User: Target, a probable glycine cleavage system H protein from the Asgard group: MVKVQKDTELYDVPDDLLYVQFIGTVGHVWVRLENGKARVGITDYGQKQLKEIVYVEVPSTGSEVEMLVFEGENPKSKPIGTIESQKTSIELFSPISGKIEEINDEIEDNPSIINQDPYDDGWIALIDPSNLENEKEKLWTAEKYAQELENL

Starting minibinder: MKELIEKLIELLEKFERKMREHEEYFEEAVEKGEPEQAERIFEISLKQVENYRRKFQKLLEEMEEAR

Where do they meet?

Reply: The binder's two helices lie across the target's strand residues V54, Y55, E84, S85 and S89, loop residues E52 and Q86 to T88, and a helical patch around E108 and D109. All structures and binding outcomes here are computed, not measured.

User: Binder K47, in helix 2, rests on target Y55 and forms a salt bridge with E84. What does K47R do?

Reply: It is predicted to be deleterious, and no reliable complex emerges. The charge is unchanged, so arginine's broader tip may be a poor fit. The starting sequence remains the working design.

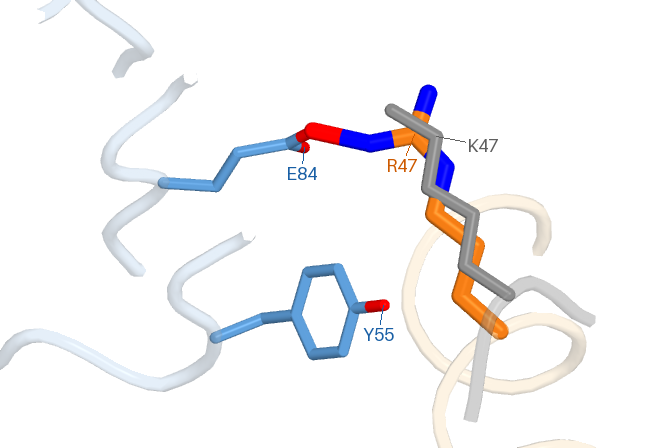
K47R beside target Y55 and E84, with the old side chain gray, the new one orange and target residues blue. The close-ups each come from a single predicted structure, whose polar contacts are dashed; the text counts only contacts that most of the models share.

User: Binder H22, in helix 1, only grazes target V54. What about H22F?

Reply: Computed binding goes up, and F22 is carried forward. It packs against V54, which probably prefers a nonpolar ring, although binder K18 and I41 lose some packing.

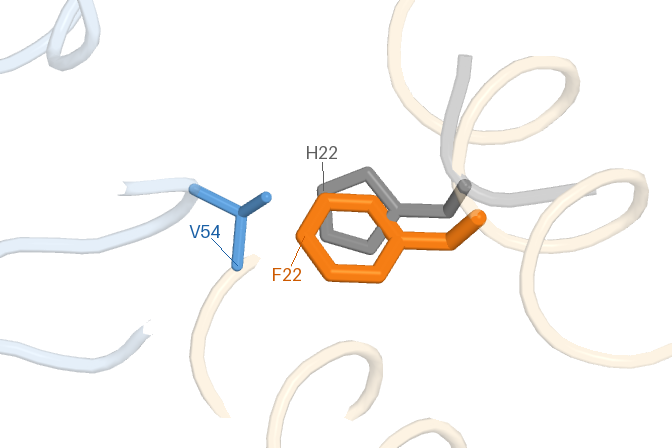
H22F with target V54.

User: And I44M? The binder's isoleucine, in helix 2, sits against target Y55 and E84.

Reply: This candidate scores far below the working design, with no dependable binding mode. A long, flexible methionine may not fit where a compact, branched side chain does.

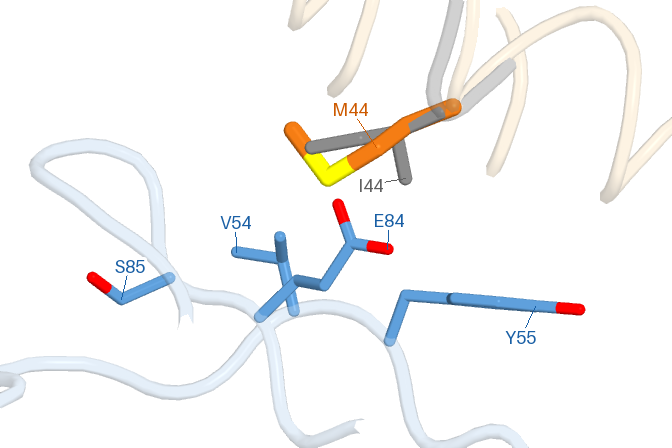
I44M among target V54, Y55, E84 and S85.

User: K14P replaces a lysine in binder helix 1 that pairs with target D109. How does it fare?

Reply: It is predicted to be damaging, leaving the binder's placement uncertain. Proline cannot form the salt bridge and may also distort the helix.

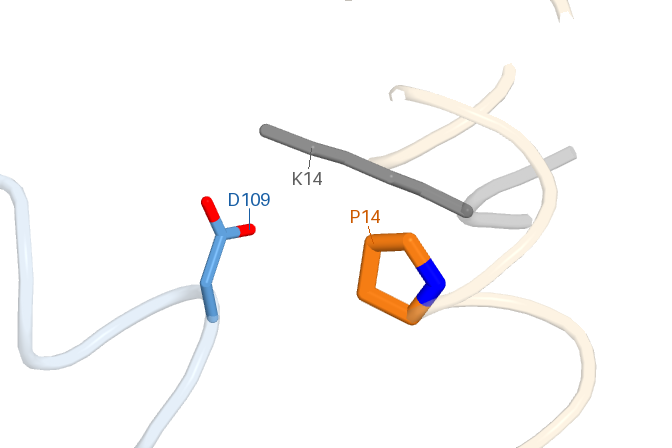
K14P near target D109.

User: Binder Y25, in helix 1, lies against target V54 and Q86. What happens with Y25W?

Reply: The substitution is predicted to be beneficial and joins the working design. Tryptophan keeps both partners, while binder Q37 and I41 gain packing against Q86. The larger ring may help seat that loop.

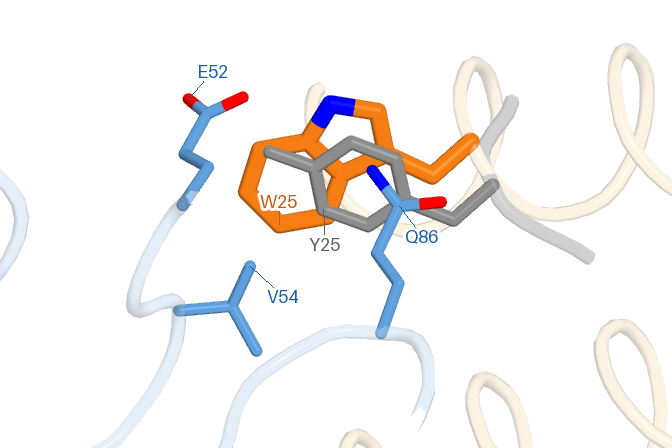
Y25W with target E52, V54 and Q86.

User: What about K14Y+Q37N+R40Y? Binder K14 pairs with target D109. In helix 2, Q37 hydrogen-bonds to target Q86 and touches K87, while R40 pairs with E84 and hydrogen-bonds to the backbone of S85, Q86 and T88.

Reply: Computed binding goes down sharply, and no credible complex forms. Removing both salt-bridging residues could contribute, but the three effects cannot be separated.

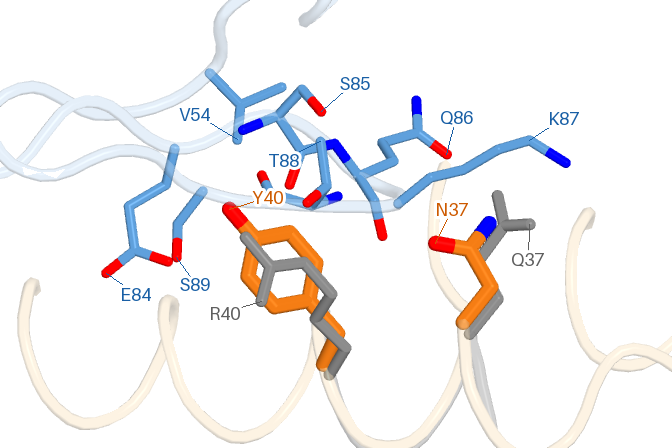
Q37N+R40Y laid onto the earlier pose, near target V54 and E84 to S89.

User: R40F+I44E changes that same binder arginine and the isoleucine against target V54, Y55 and E84. What is the result?

Reply: It scores far below the working design and has no trustworthy pose. Phenylalanine cannot supply side-chain hydrogen bonds, and glutamate would put negative charge beside target E84. Either could be responsible.

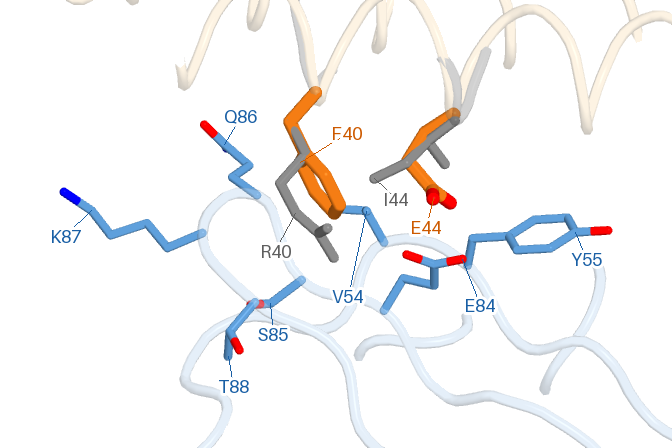
R40F+I44E laid onto the earlier pose, near target V54, Y55 and E84 to T88.

User: And Q37Y+I44M, where binder Q37 meets target Q86 and K87, and I44 meets V54, Y55 and E84?

Reply: The pair is predicted to be strongly deleterious, with the docking unresolved. I44M alone already scores poorly, so this says little about Y37.

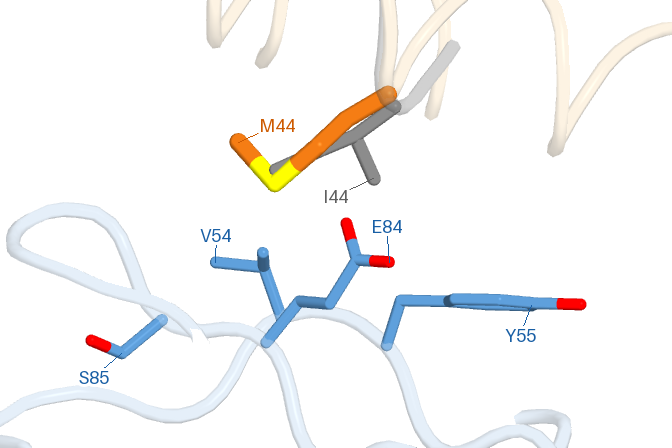
I44M with target V54, Y55, E84 and S85.

User: Binder Y52, in helix 2, just brushes target D109. What does Y52A do?

Reply: Computed binding goes down steeply. Alanine makes no consistent target contact, binder Q37 shifts its hydrogen bond to the Q86 backbone, and both Q37 and R40 lose some loop packing. So light a contact hardly explains the drop; the tyrosine may support the binder's own fold.

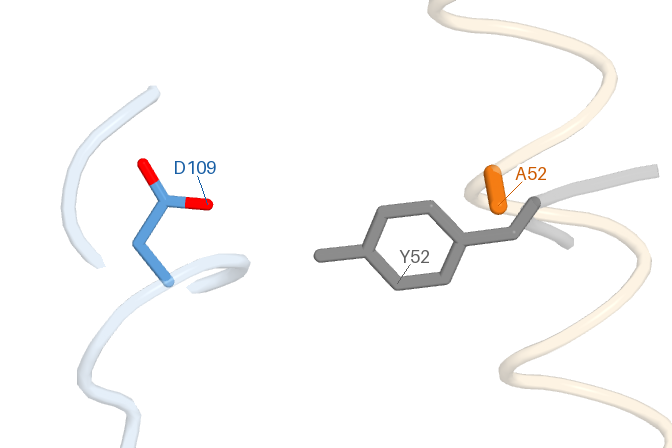
Y52A near target D109.

User: How does W25D+Q37M+R40M compare? Binder W25 covers target V54 and Q86, and Q37 and R40 hydrogen-bond to the Q86 loop.

Reply: It scores far below the working design, without a convincing arrangement of the chains. A large ring and two hydrogen-bonding side chains disappear together, so no single cause can be assigned.

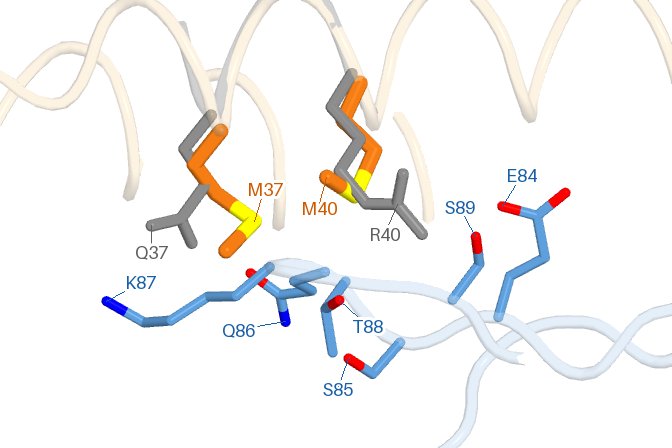
Q37M+R40M laid onto the earlier pose, beside target E84 to S89.

User: What of R40H+I44V+Q48M, all in binder helix 2? R40 holds target E84 and the loop, I44 touches V54, Y55 and E84, and Q48 leans on Y55.

Reply: The combination is predicted to be advantageous, and all three are kept. H40 gives up the salt bridge and the Q86 hydrogen bond, but still bonds to the S85 and T88 backbone and packs along the loop. V44 retains Y55 and E84, and M48 offers Y55 a less polar partner. These may make a snugger fit, though none can be credited individually.

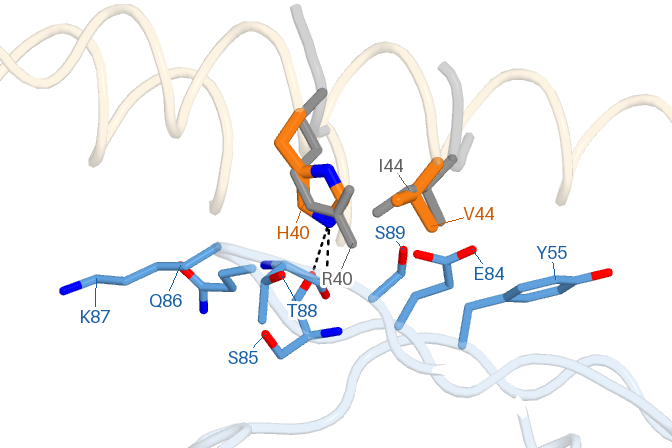
R40H+I44V with target Y55 and E84 to S89.

User: Binder Q37 contacts target Q86 and K87, and I41, one helical turn along, packs against Q86. What about Q37Y+I41V?

Reply: It is predicted to be very damaging. Y37 still hydrogen-bonds to Q86, but neither new residue packs well against it. Binder H40 also loses packing on Q86, V44 loses Y55, and E21 approaches the like-charged target E52. The binder seems to shift, and its new contacts with E84 and E108 do not compensate.

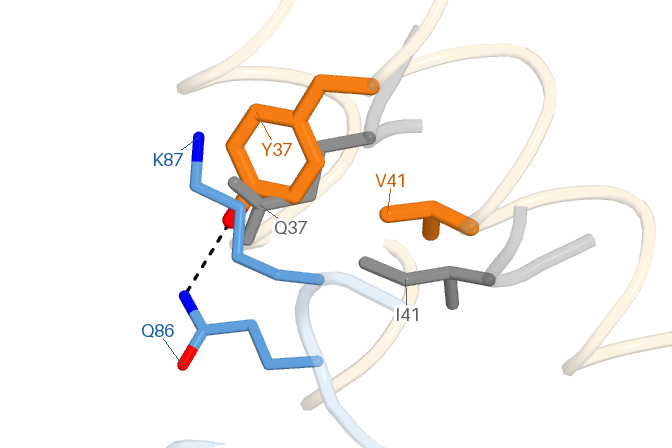
Q37Y+I41V beside target Q86 and K87.

User: Binder H40 nestles against the target loop and bonds to its backbone. How does H40Y do?

Reply: This candidate scores far below the working design. Tyrosine keeps the S85 and T88 hydrogen bonds but loses the loop packing. Binder F22 moves from target V54 to Y55, and Q37 lets go of Q86, despite a new salt bridge between binder R54 and target E57. The larger, rigid ring probably pushes the binder out of register.

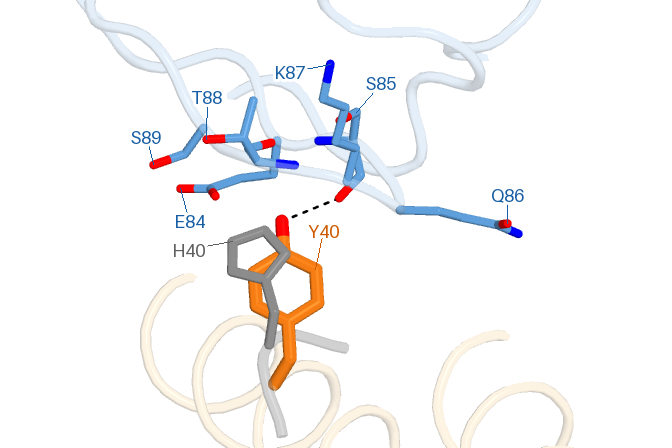
H40Y with target E84 to S89.

User: And K18E+Q37M? Binder K18, in helix 1, hydrogen-bonds to the backbone of target D109, and Q37 bonds to Q86.

Reply: Computed binding goes down greatly, and the complex is poorly defined. Neither new side chain can donate those bonds, and glutamate would face an acidic patch, but their shares are unknown.

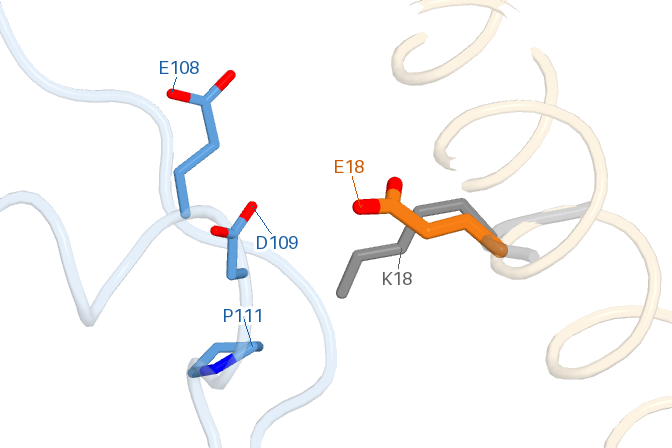
K18E laid onto the earlier pose, near target E108, D109 and P111.

User: Binder F22 packs against target V54. What happens with F22L?

Reply: It is predicted to be highly deleterious. Leucine makes no lasting target contact, binder K18 loses its bond to D109, and Q37 loosens on Q86. Being nonpolar is apparently not enough; phenylalanine's reach seems to matter.

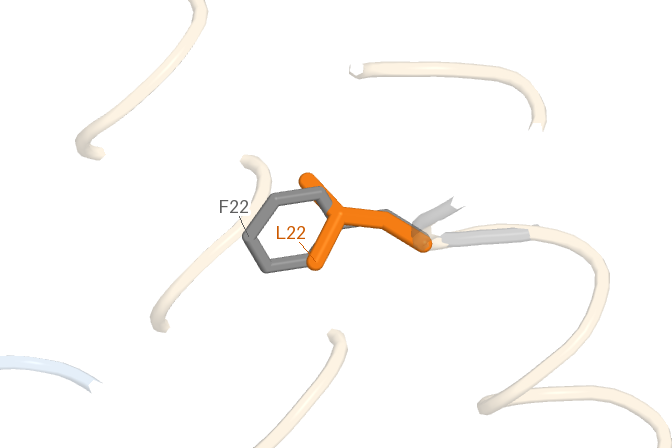
F22L, with the old binder laid onto the new pose and no target residue close enough to draw.

User: What about E28N+I41L? Binder E28, in helix 1, has no regular target partner, and I41 touches target Q86.

Reply: The pair scores above the working design and is carried forward. N28 stays off the target, and L41 still packs against Q86. Leucine's shape or the removal of a negative charge might help, but the contacts do not show which.

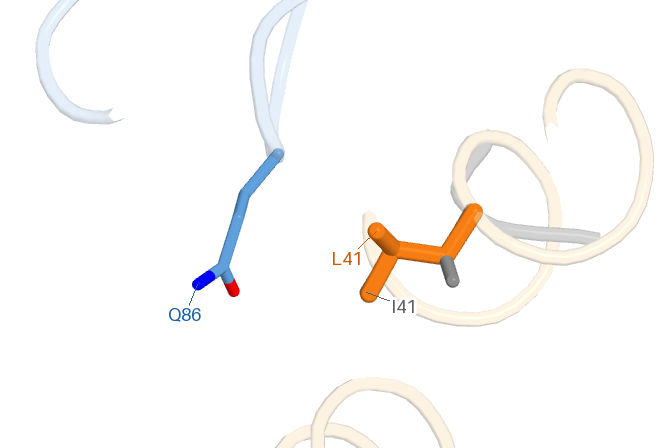
I41L beside target Q86.

User: Binder E21, also in helix 1, has no stable target contact. What does E21N do?

Reply: Computed binding goes down. N21 makes no stable contact either, and a hydrogen bond from binder N51 to target E108 disappears. The cause is unclear, though asparagine generally favors helices less than glutamate does.

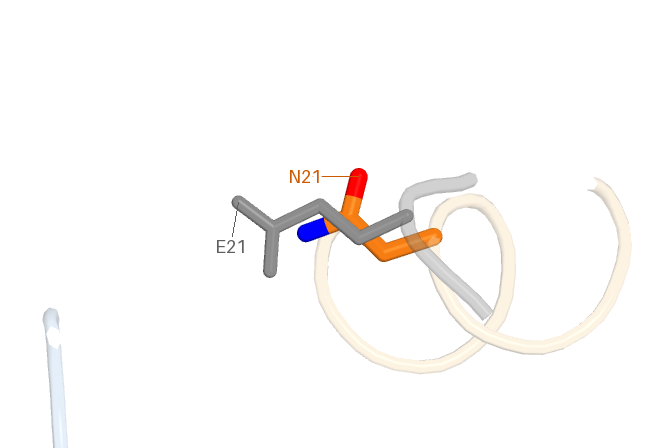
E21N, with no target residue near enough to draw.

User: And K18N, replacing the binder lysine that bonds to the backbone of target D109?

Reply: It is predicted to be damaging. Asparagine only skims E108 and D109, and binder N51 again loses its bond to E108. The shorter, uncharged side chain probably cannot reach and hold this patch.

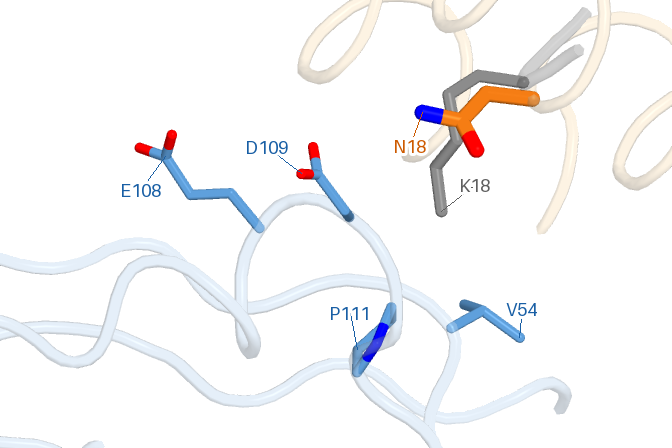
K18N with target V54, E108, D109 and P111.

User: Which design is best overall?

Reply: The one carrying H22F+Y25W+E28N+R40H+I41L+I44V+Q48M. It scores far above the start, with a confidently predicted interface.

Final sequence: MKELIEKLIELLEKFERKMREFEEWFENAVEKGEPEQAEHLFEVSLKMVENYRRKFQKLLEEMEEAR

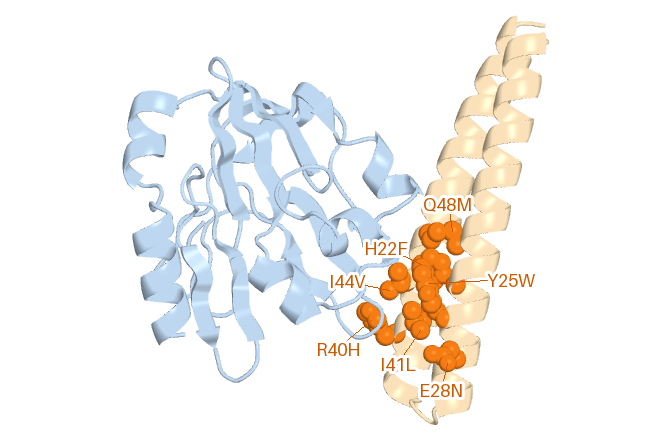
The final complex, with the target pale blue, the binder pale orange and side chains that differ from the start as orange spheres.

User: What does this target want from a binder?

Reply: The predictions favor large aromatic rings over target V54, supplied by binder F22 and W25. Around target Y55 and E84, they favor a compact, branched residue at binder position 44, flanked by K47 and M48.

At the target's Q86 loop, the preferred arrangement combines packing with hydrogen bonds, through binder Q37, H40 and L41. Position 40 accepts histidine or arginine, while Q37 is only ever changed alongside other residues, so its importance is less certain. The acidic E108 and D109 patch is matched by binder K14, K18 and K55, with N51 adding a hydrogen bond.

The predictions argue against proline at binder position 14, shorter side chains at 18 and 22, tyrosine at 40, methionine at 44 and arginine at 47. They also favor keeping binder E21 and Y52, even though these make little or no contact with the target.